Q: What is the starting design, and how does it sit on its target?

A: It is an antibody Fv against a DUF4258 domain-containing protein from the Parcubacteria group. Structures and outcomes here are all predictions from computer modelling, not measurements.

Target: MRIYYTKHAKERMTLRKITEAMLKASLIDPDEIAYGYFGRSIVFKKFIQGVIKVVFIKEKNKQIIISVIWHSRNKKL

Starting design: VH: DVQLQESGPGLVKPSQSLSLTCSVTGYSITNEAYWNWIRQFPGNKLEWMGYIDDDGDINYNPSLKNRVSITRDTSKNQFFLKLNSVTAEDTARYYCTRAKLFDVYWGQGTLVTVSA VL: DIVMTQSQKFMSTSVGDRVSITCKASQNINGFLAWYQQKPGQSPKLLIYSATARATGVPDRFTGSGSGTDFTLTINNMKSEDLADYFCQQSYSTTMTFGAGTKLELK

Predicted starting complex, target first:
């Protein structure tokens, strides 16, 4: 399964300090799975820093990353 | 609180264009969401017409055969529907919505009648 | 387009009943299924997203089940305020489509 990034997703990961390792861990072993809109799958993964939300389209042999954000951050706690 | 309000003419003649405005308060249309137009026909059938998202990307229902356009004005926090070449079959209650995973806000809807 | 079929247009029920409303998709939509409630004179309200998850503020007597093509909305201990039209909606394709609706009525 190959991972592709939209330009906006890649830029936003850099700005939000979300690494590719965090993204891959979220896709491989999510804590929650949801089904969004227009075929966009959603996963949530807990990290020490907070919870990451990944929005992606799953196709036959690839995953297209649409958005990666902090759903919550540990500095709130 | 997020509120959506549809506005526009309630009566449109066949072959003309239907133009509607969705005015949004309590949430910026540039914040993460899908901004949709959905209509409900007599008999309660619902049809999704299209969206404009927070980035300004657009997606239309292909069944509308390129008659539909959706635009926005971020300075007024509004988005718009234009439907060309209307017929009596376009008579419906037109809703605008803000869609996110956990919630969907609907306007009250505005009735548009297409009649000679 | 993905056709969403709600085979029952009307269902007669009584307060306290367990009611099940079905929805069938014309192709596999995984869990990309929502349920909406619409009371007379009101806009639709989201009840269930992702086939099984309750939206914010929705009572736990509403449950969604199913995946793939066959989906069910169950109302346990039906209340008079639950009399409404219920629509399923798929969000799998780039064109969202709705079922034709099921109206719950009192016997």
């Amino acid at each position: 399964m190959r991972i592709y990034y939209t330009k906006h997703a890649k830029e936003r990961m850099t700005l939000r300090k979300i690494t590719e390792a965090m993204l891959k861990a979220s896709l491989i072993d999510p804590d929650e799975i949801a089904y969004g809109y227009f075929g966009r799958s959603i996963v949530f993964k807990k990290f020490i820093q907070g919870v990451i939300k990944v929005v992606f389209i799953k196709e036959k042999n690839k995953q297209i990353i649409i958005s990666v954000i902090w759903h919550s951050r540990n500095k709130k706690l | 609180d997020v509120q959506l309000q549809e506005s526009g003419p309630g009566l449109v003649k066949p072959s003309q264009s239907l133009s509607l405005t969705c005015s949004v308060t309590g949430y910026s249309i540039t914040n993460e969401a899908y901004w949709n137009w959905i209509r409900q026909f007599p008999g309660n059938k619902l049809e999704w017409m299209g969206y404009i998202d927070d980035d300004g990307d657009i997606n239309y229902n292909p069944s509308l055969k390129n008659r539909v356009s959706i635009t926005r004005d971020t300075s007024k926090n509004q988005f718009f529907l234009k439907l060309n070449s209307v017929t009596a079959e376009d008579t419906a209650r037109y809703y605008c919505t803000r869609a996110k995973l956990f919630d969907v806000y609907w306007g009250q809807g505005t009735l548009v009648t297409v009649s000679a | 387009d993905i056709v969403m079929t709600q085979s029952q247009k009307f269902m007669s029920t009584s307060v306290g009943d367990r009611v099940s409303i079905t929805c069938k998709a014309s192709q596999n939509i995984n869990g990309f299924l929502a349920w909406y409630q619409q009371k007379p004179g009101q806009s639709p309200k989201l009840l269930i997203y992702s086939a099984t998850a309750r939206a914010t503020g929705v009572p736990d007597r509403f449950t969604g089940s199913g995946s793939g093509t066959d989906f069910t909305l169950t109302i346990n201990n039906m209340k008079s305020e639950d009399l409404a039209d219920y629509f399923c909606q798929q969000s799998y394709s780039t064109t969202m489509t709705f079922g034709a609706g099921t109206k719950l009525e009192l016997k």

Numbering is sequential along each chain. The antibody holds two target strands and the F38–G39 loop between them. Heavy Y34, W48 and Y51 and light M96 surround target F38, while light S50, S91 and Y92 hydrogen-bond to the target backbone. Heavy E32 forms a salt bridge with target K53.

Q: What comes of heavy Y34S and N36G with light Y92L?

A: The variant ranks far worse, with no reliable pose. Heavy Y34 in CDR-H1 packs against target Y37 and F38 and hydrogen-bonds to R40. Serine probably cannot fill that space, though the other substitutions may contribute.

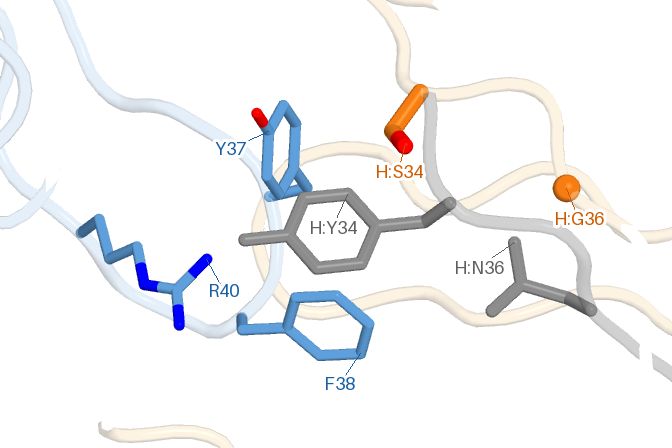
Heavy Y34S and N36G near target Y37, F38 and R40, with old side chains gray, new ones orange and target residues blue, as in every close-up. Dashes in these pictures mark polar contacts in a single prediction; the description keeps to bonds found in a majority of the models.

Q: And heavy Y51P with light S50L?

A: Predicted affinity decreases sharply, and the placement becomes uncertain. Proline removes a CDR-H2 ring lying against target F38, and leucine lacks the hydroxyl that bonds to the target Y35 backbone. Either could matter.

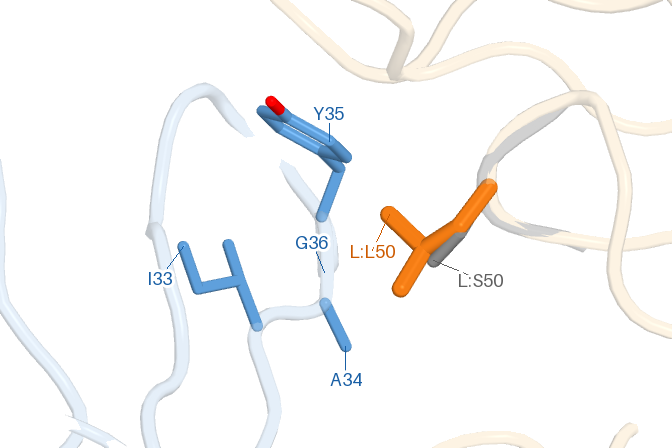
Light S50L, overlaid on the earlier pose, near target A34, Y35 and G36.

Q: How about heavy N31G, Y34F and N59S?

A: They rank far worse, without a dependable pose. Heavy N31 and N59 have little or no target contact, so suspicion falls on Y34F, which drops the hydroxyl suited to bonding target R40.

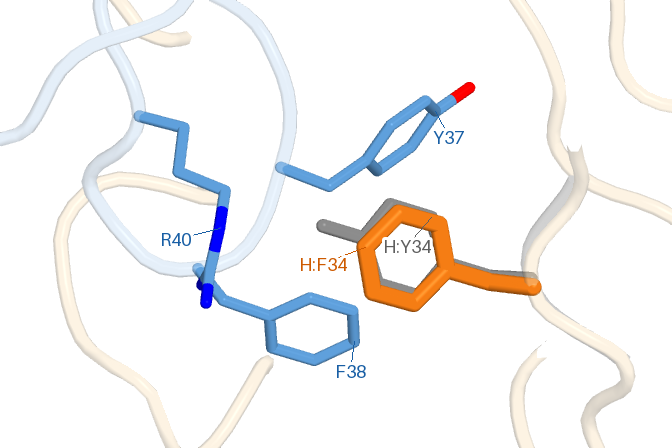
Heavy Y34F, overlaid on the earlier pose, near target Y37, F38 and R40.

Q: What about heavy Y34H with light S50N and S91G?

A: This step is predicted to be severely damaging, and no clear pose emerges. All three positions hydrogen-bond to the target in the starting design, with light S91 in CDR-L3 reaching the backbone of G36, F38 and G39. Their effects cannot be separated.

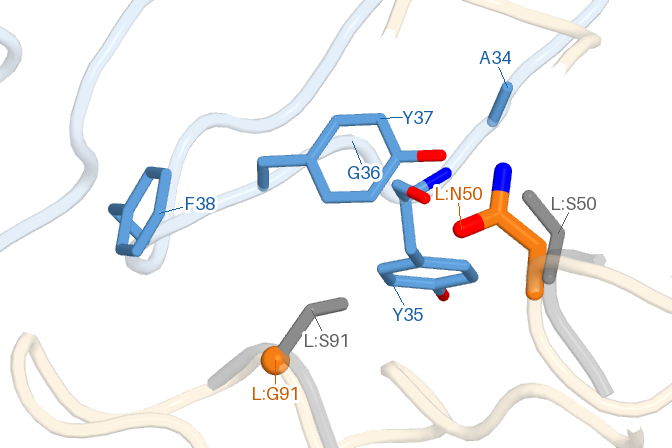
Light S91G and S50N, overlaid on the earlier pose, along target A34 to F38.

Q: What do heavy F102N and light Y92F do?

A: They rank about the same and are not kept. Heavy F102 only grazes the target, and light 92 bonds to target G39 through its backbone, which phenylalanine still does.

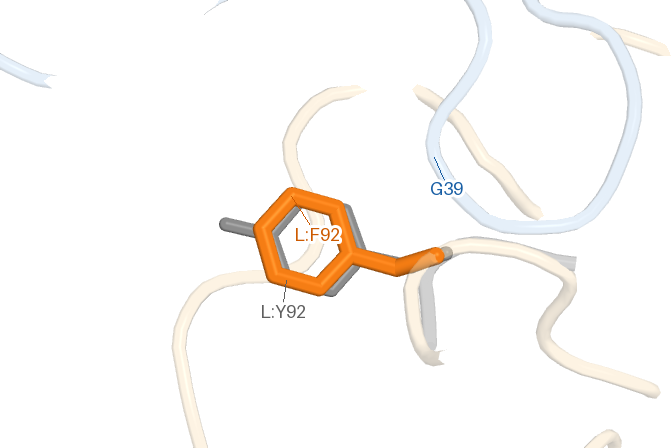
Light Y92F beside target G39.

Q: And heavy F102V and V104P with light Y92H and T94N?

A: Predicted affinity increases, and this becomes the current lead. Light H92 keeps the bond to target G39, light N94 brushes R40 as well as F38, and heavy L101 loses contact with F44. These modest shifts do not explain the gain.

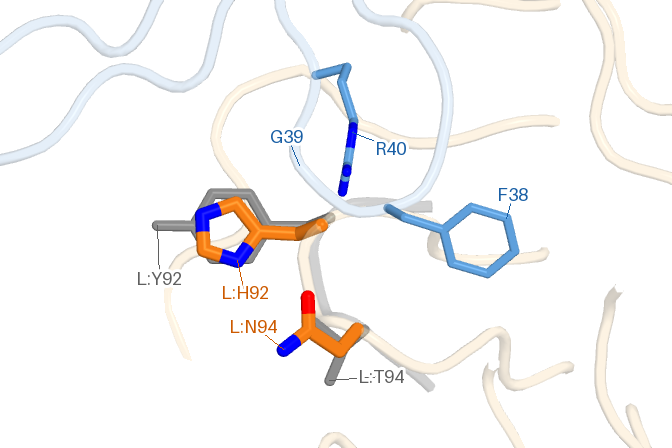
Light Y92H and T94N near target F38, G39 and R40.

Q: How do light H92L and T95F fare?

A: They rank worse. The backbone bond to target G39 survives, light F95 merely skims F38 as threonine does, and heavy V102 gains contact with target L77. Nothing there accounts for the decline.

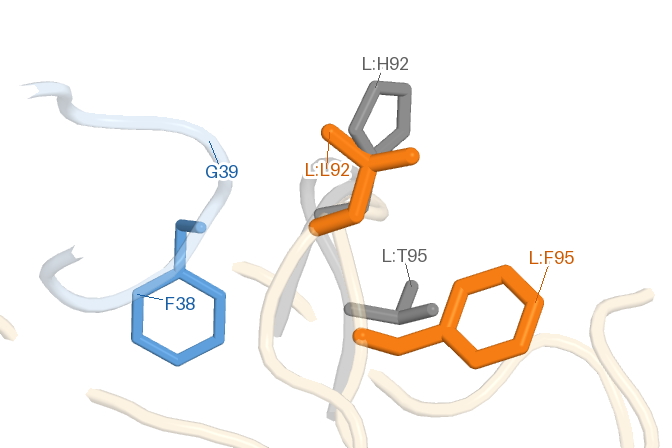
Light H92L and T95F near target F38 and G39.

Q: What about heavy Y34F with light G31N?

A: Predicted affinity decreases steeply, leaving no trustworthy pose. Light G31 hardly meets target Y35, so losing the bond from heavy Y34 to target R40 is again a plausible cause.

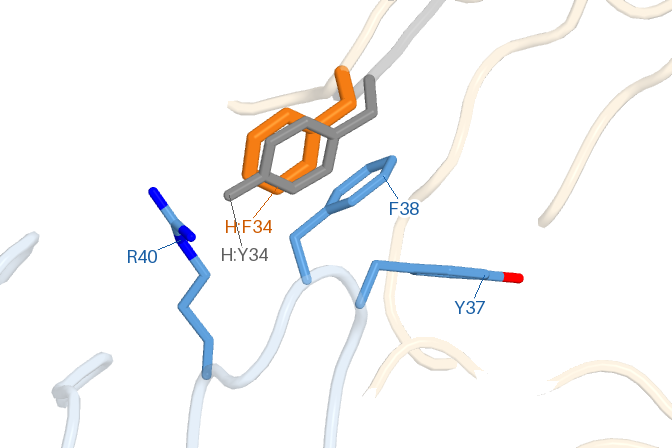
Heavy Y34F near target Y37, F38 and R40.

Q: And light S50G alone?

A: It is predicted to be damaging. This CDR-L2 serine packs against target Y35 and bonds to its backbone. Glycine loses the bond and most of the contact, which likely explains the cost.

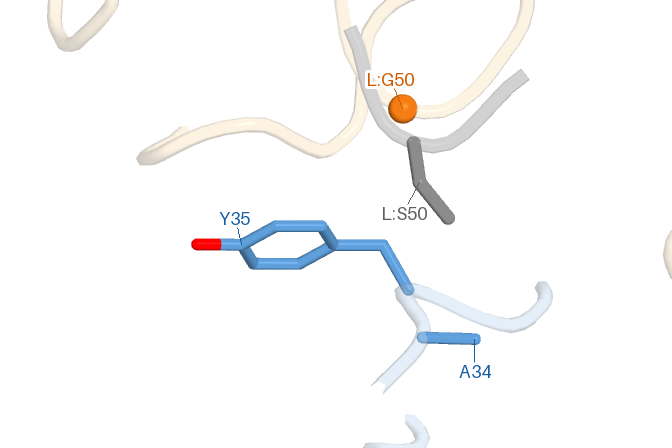
Light S50G beside target A34 and Y35.

Q: What follows from heavy L101D with light F32L, H92L and S93V?

A: The combination ranks far worse and has no settled pose. Heavy L101 rests against target A34 and I42, while light F32 covers Y35, G36, G39 and R40. Losing that broad ring could be costly, but four simultaneous substitutions obscure the cause.

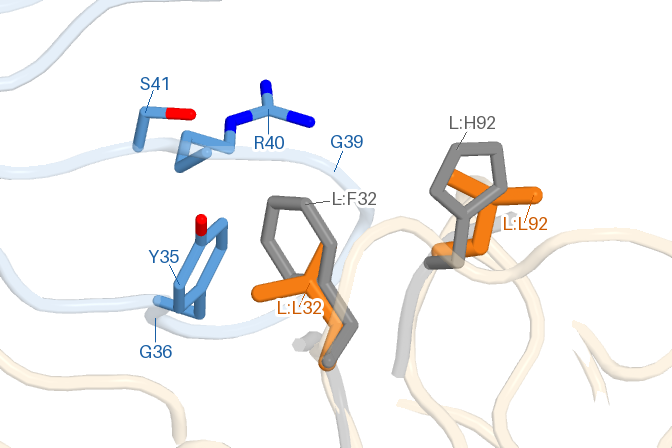
Light F32L and H92L, overlaid on the earlier pose, near target Y35, G36, G39 and R40.

Q: And light S93D by itself?

A: It is predicted to be highly damaging, with the pose left in doubt. Light S93 only brushes target F38 and G39, so lost contacts explain little. A larger, charged side chain may disturb CDR-L3 where it meets the target backbone.

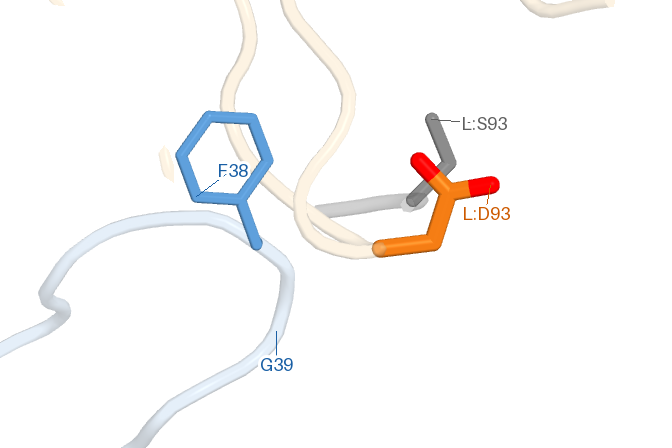
Light S93D, overlaid on the earlier pose, near target F38 and G39.

Q: How about heavy Y34F with light S93T?

A: They rank far worse, again without a credible pose. Either the missing hydroxyl near target R40 or the extra bulk at light 93 could be responsible.

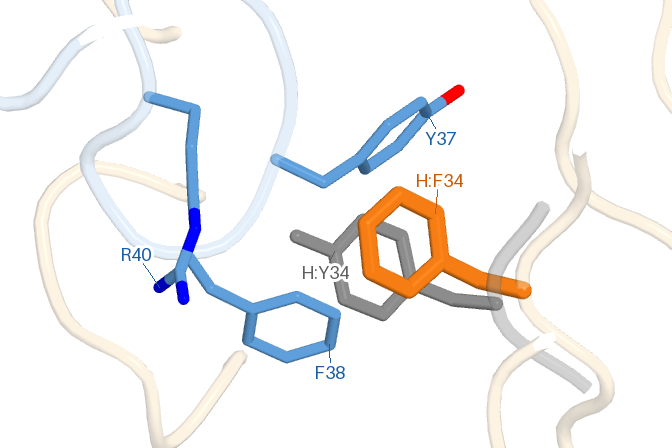
Heavy Y34F, overlaid on the earlier pose, near target Y37, F38 and R40.

Q: What does heavy L101D do alone?

A: It ranks better and is carried forward. This CDR-H3 residue gives up target A34, stays against I42 and forms a salt bridge with K53. The charge pairing probably drives the gain, even though heavy K100 now lies near K53 too. The earlier collapse involving L101D therefore seems to depend on the light substitutions.

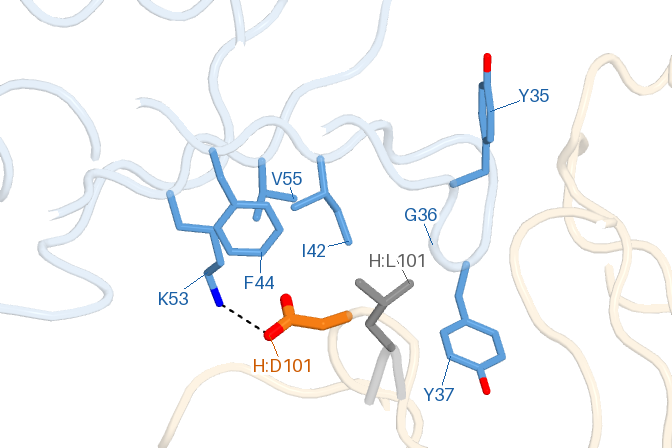
Heavy L101D near target Y37, I42 and K53.

Q: And heavy D103L with light G31R?

A: The pair is predicted to be advantageous and joins the current lead. Light R31 in CDR-L1 packs against target Y35, which glycine scarcely reaches, while heavy 103 only grazes Y37 either way. Arginine's long side chain may help, though its effect is not isolated.

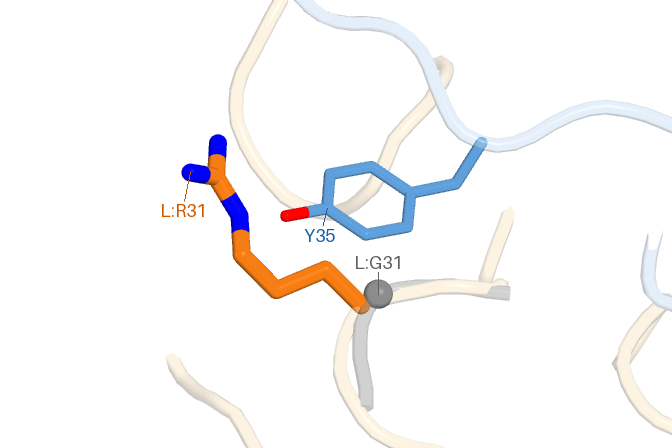
Light G31R beside target Y35.

Q: What about heavy Y34W?

A: It is predicted to be tolerated, ranking about level, and tyrosine stays. In the current lead, tyrosine touches target F38 and bonds to R40. Tryptophan loses that bond but packs against Y37, F38 and R40, so its wider ring may compensate.

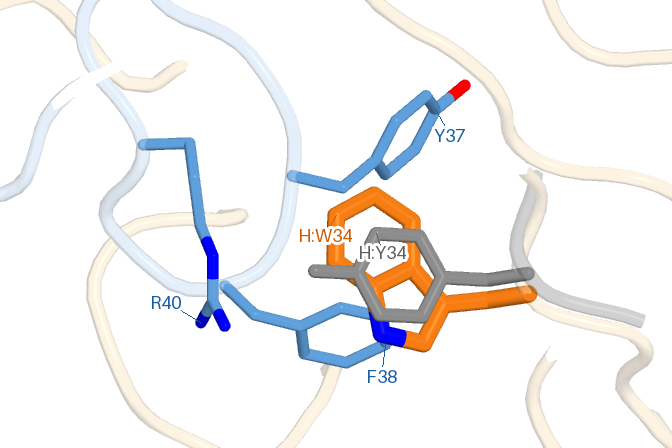
Heavy Y34W near target Y37, F38 and R40.

Q: And heavy K100R?

A: Predicted affinity decreases. Both residues put a positive charge near target K53, so the contacts do not distinguish them. Arginine's bulkier tip may fit less easily.

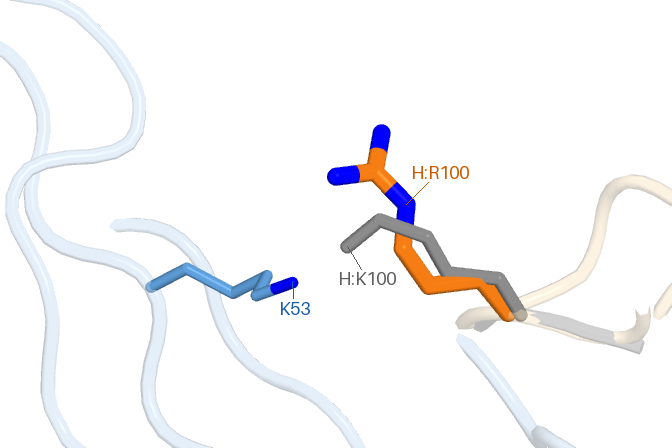
Heavy K100R beside target K53.

Q: What comes of heavy Y34S and A99G with light F32W and S50R?

A: The set ranks far worse and yields no convincing pose. The heavy substitutions shrink side chains that meet target F38 and Y37, while the light ones enlarge those against Y35. Both gaps and crowding are possible.

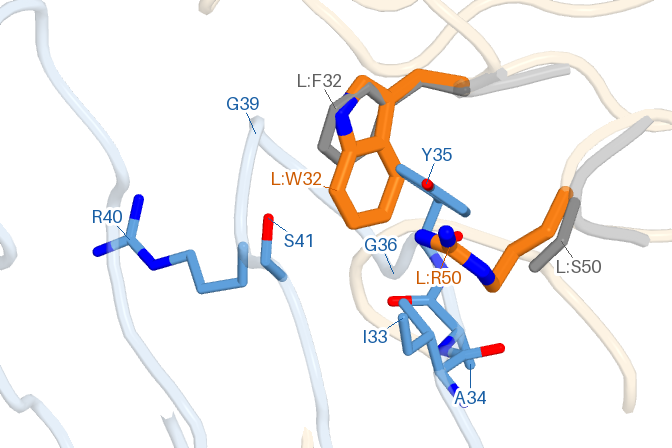
Light F32W and S50R, overlaid on the earlier pose, near target Y35, G36, G39 and R40.

Q: How about heavy A99L with light S93G and M96L?

A: Predicted affinity increases, and all three are kept. The partners are unchanged: heavy L99 meets target Y37, light L96 meets Y37 and F38, and light G93 skims the loop. Leucine may fit the rings more snugly, or glycine may ease CDR-L3, but none earns individual credit.

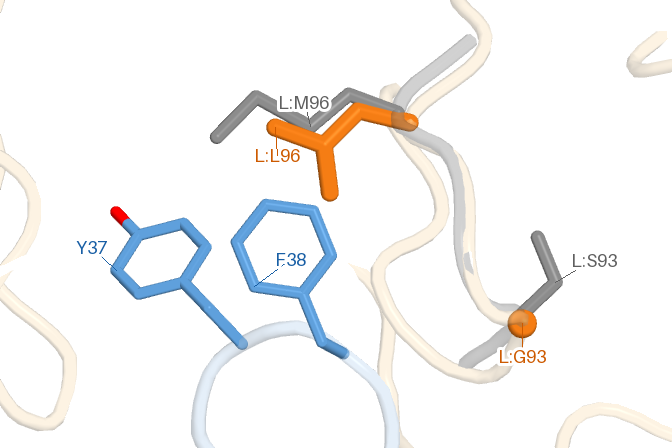
Light M96L and S93G near target Y37 and F38.

Q: Which design is best overall?

A: The one from that step, which ranks far better than the start and has a confidently predicted interface. It carries heavy A99L, L101D, F102V, D103L and V104P, and light G31R, Y92H, S93G, T94N and M96L.

Final design: VH: DVQLQESGPGLVKPSQSLSLTCSVTGYSITNEAYWNWIRQFPGNKLEWMGYIDDDGDINYNPSLKNRVSITRDTSKNQFFLKLNSVTAEDTARYYCTRLKDVLPYWGQGTLVTVSA VL: DIVMTQSQKFMSTSVGDRVSITCKASQNINRFLAWYQQKPGQSPKLLIYSATARATGVPDRFTGSGSGTDFTLTINNMKSEDLADYFCQQSHGNTLTFGAGTKLELK

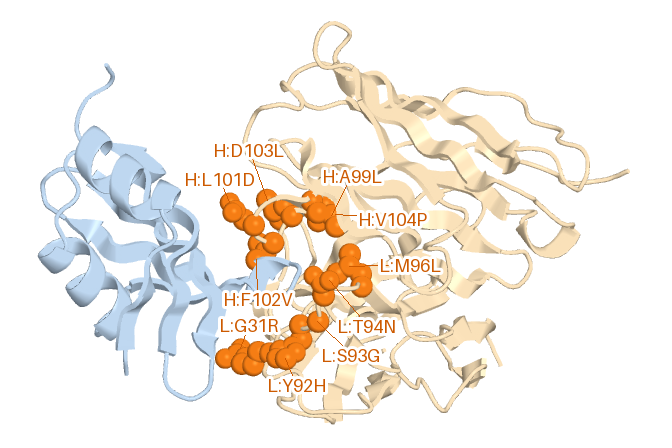
The whole final complex, with the target pale blue, the binder pale orange and side chains that differ from the start as orange spheres.

Q: What does this target want from a binder?

A: The predictions favor aromatic and aliphatic side chains around target Y37 and F38, supplied by heavy Y34, W48, Y51 and L99 and light L96. Heavy 34 suits tyrosine, which bonds to target R40, or tryptophan, which packs against it. Target K53 favors acidic partners, heavy E32 and D101. Along target Y35 to G39, the best design uses light R31 and F32 for packing, and light S50, S91 and H92 for hydrogen bonds to the backbone.

The predictions disfavor glycine at light 50, aspartate at light 93 and arginine at heavy 100. Keep light 93 small, and be wary of serine, histidine or phenylalanine at heavy 34, although those, like valine and threonine at light 93, appear only alongside other substitutions.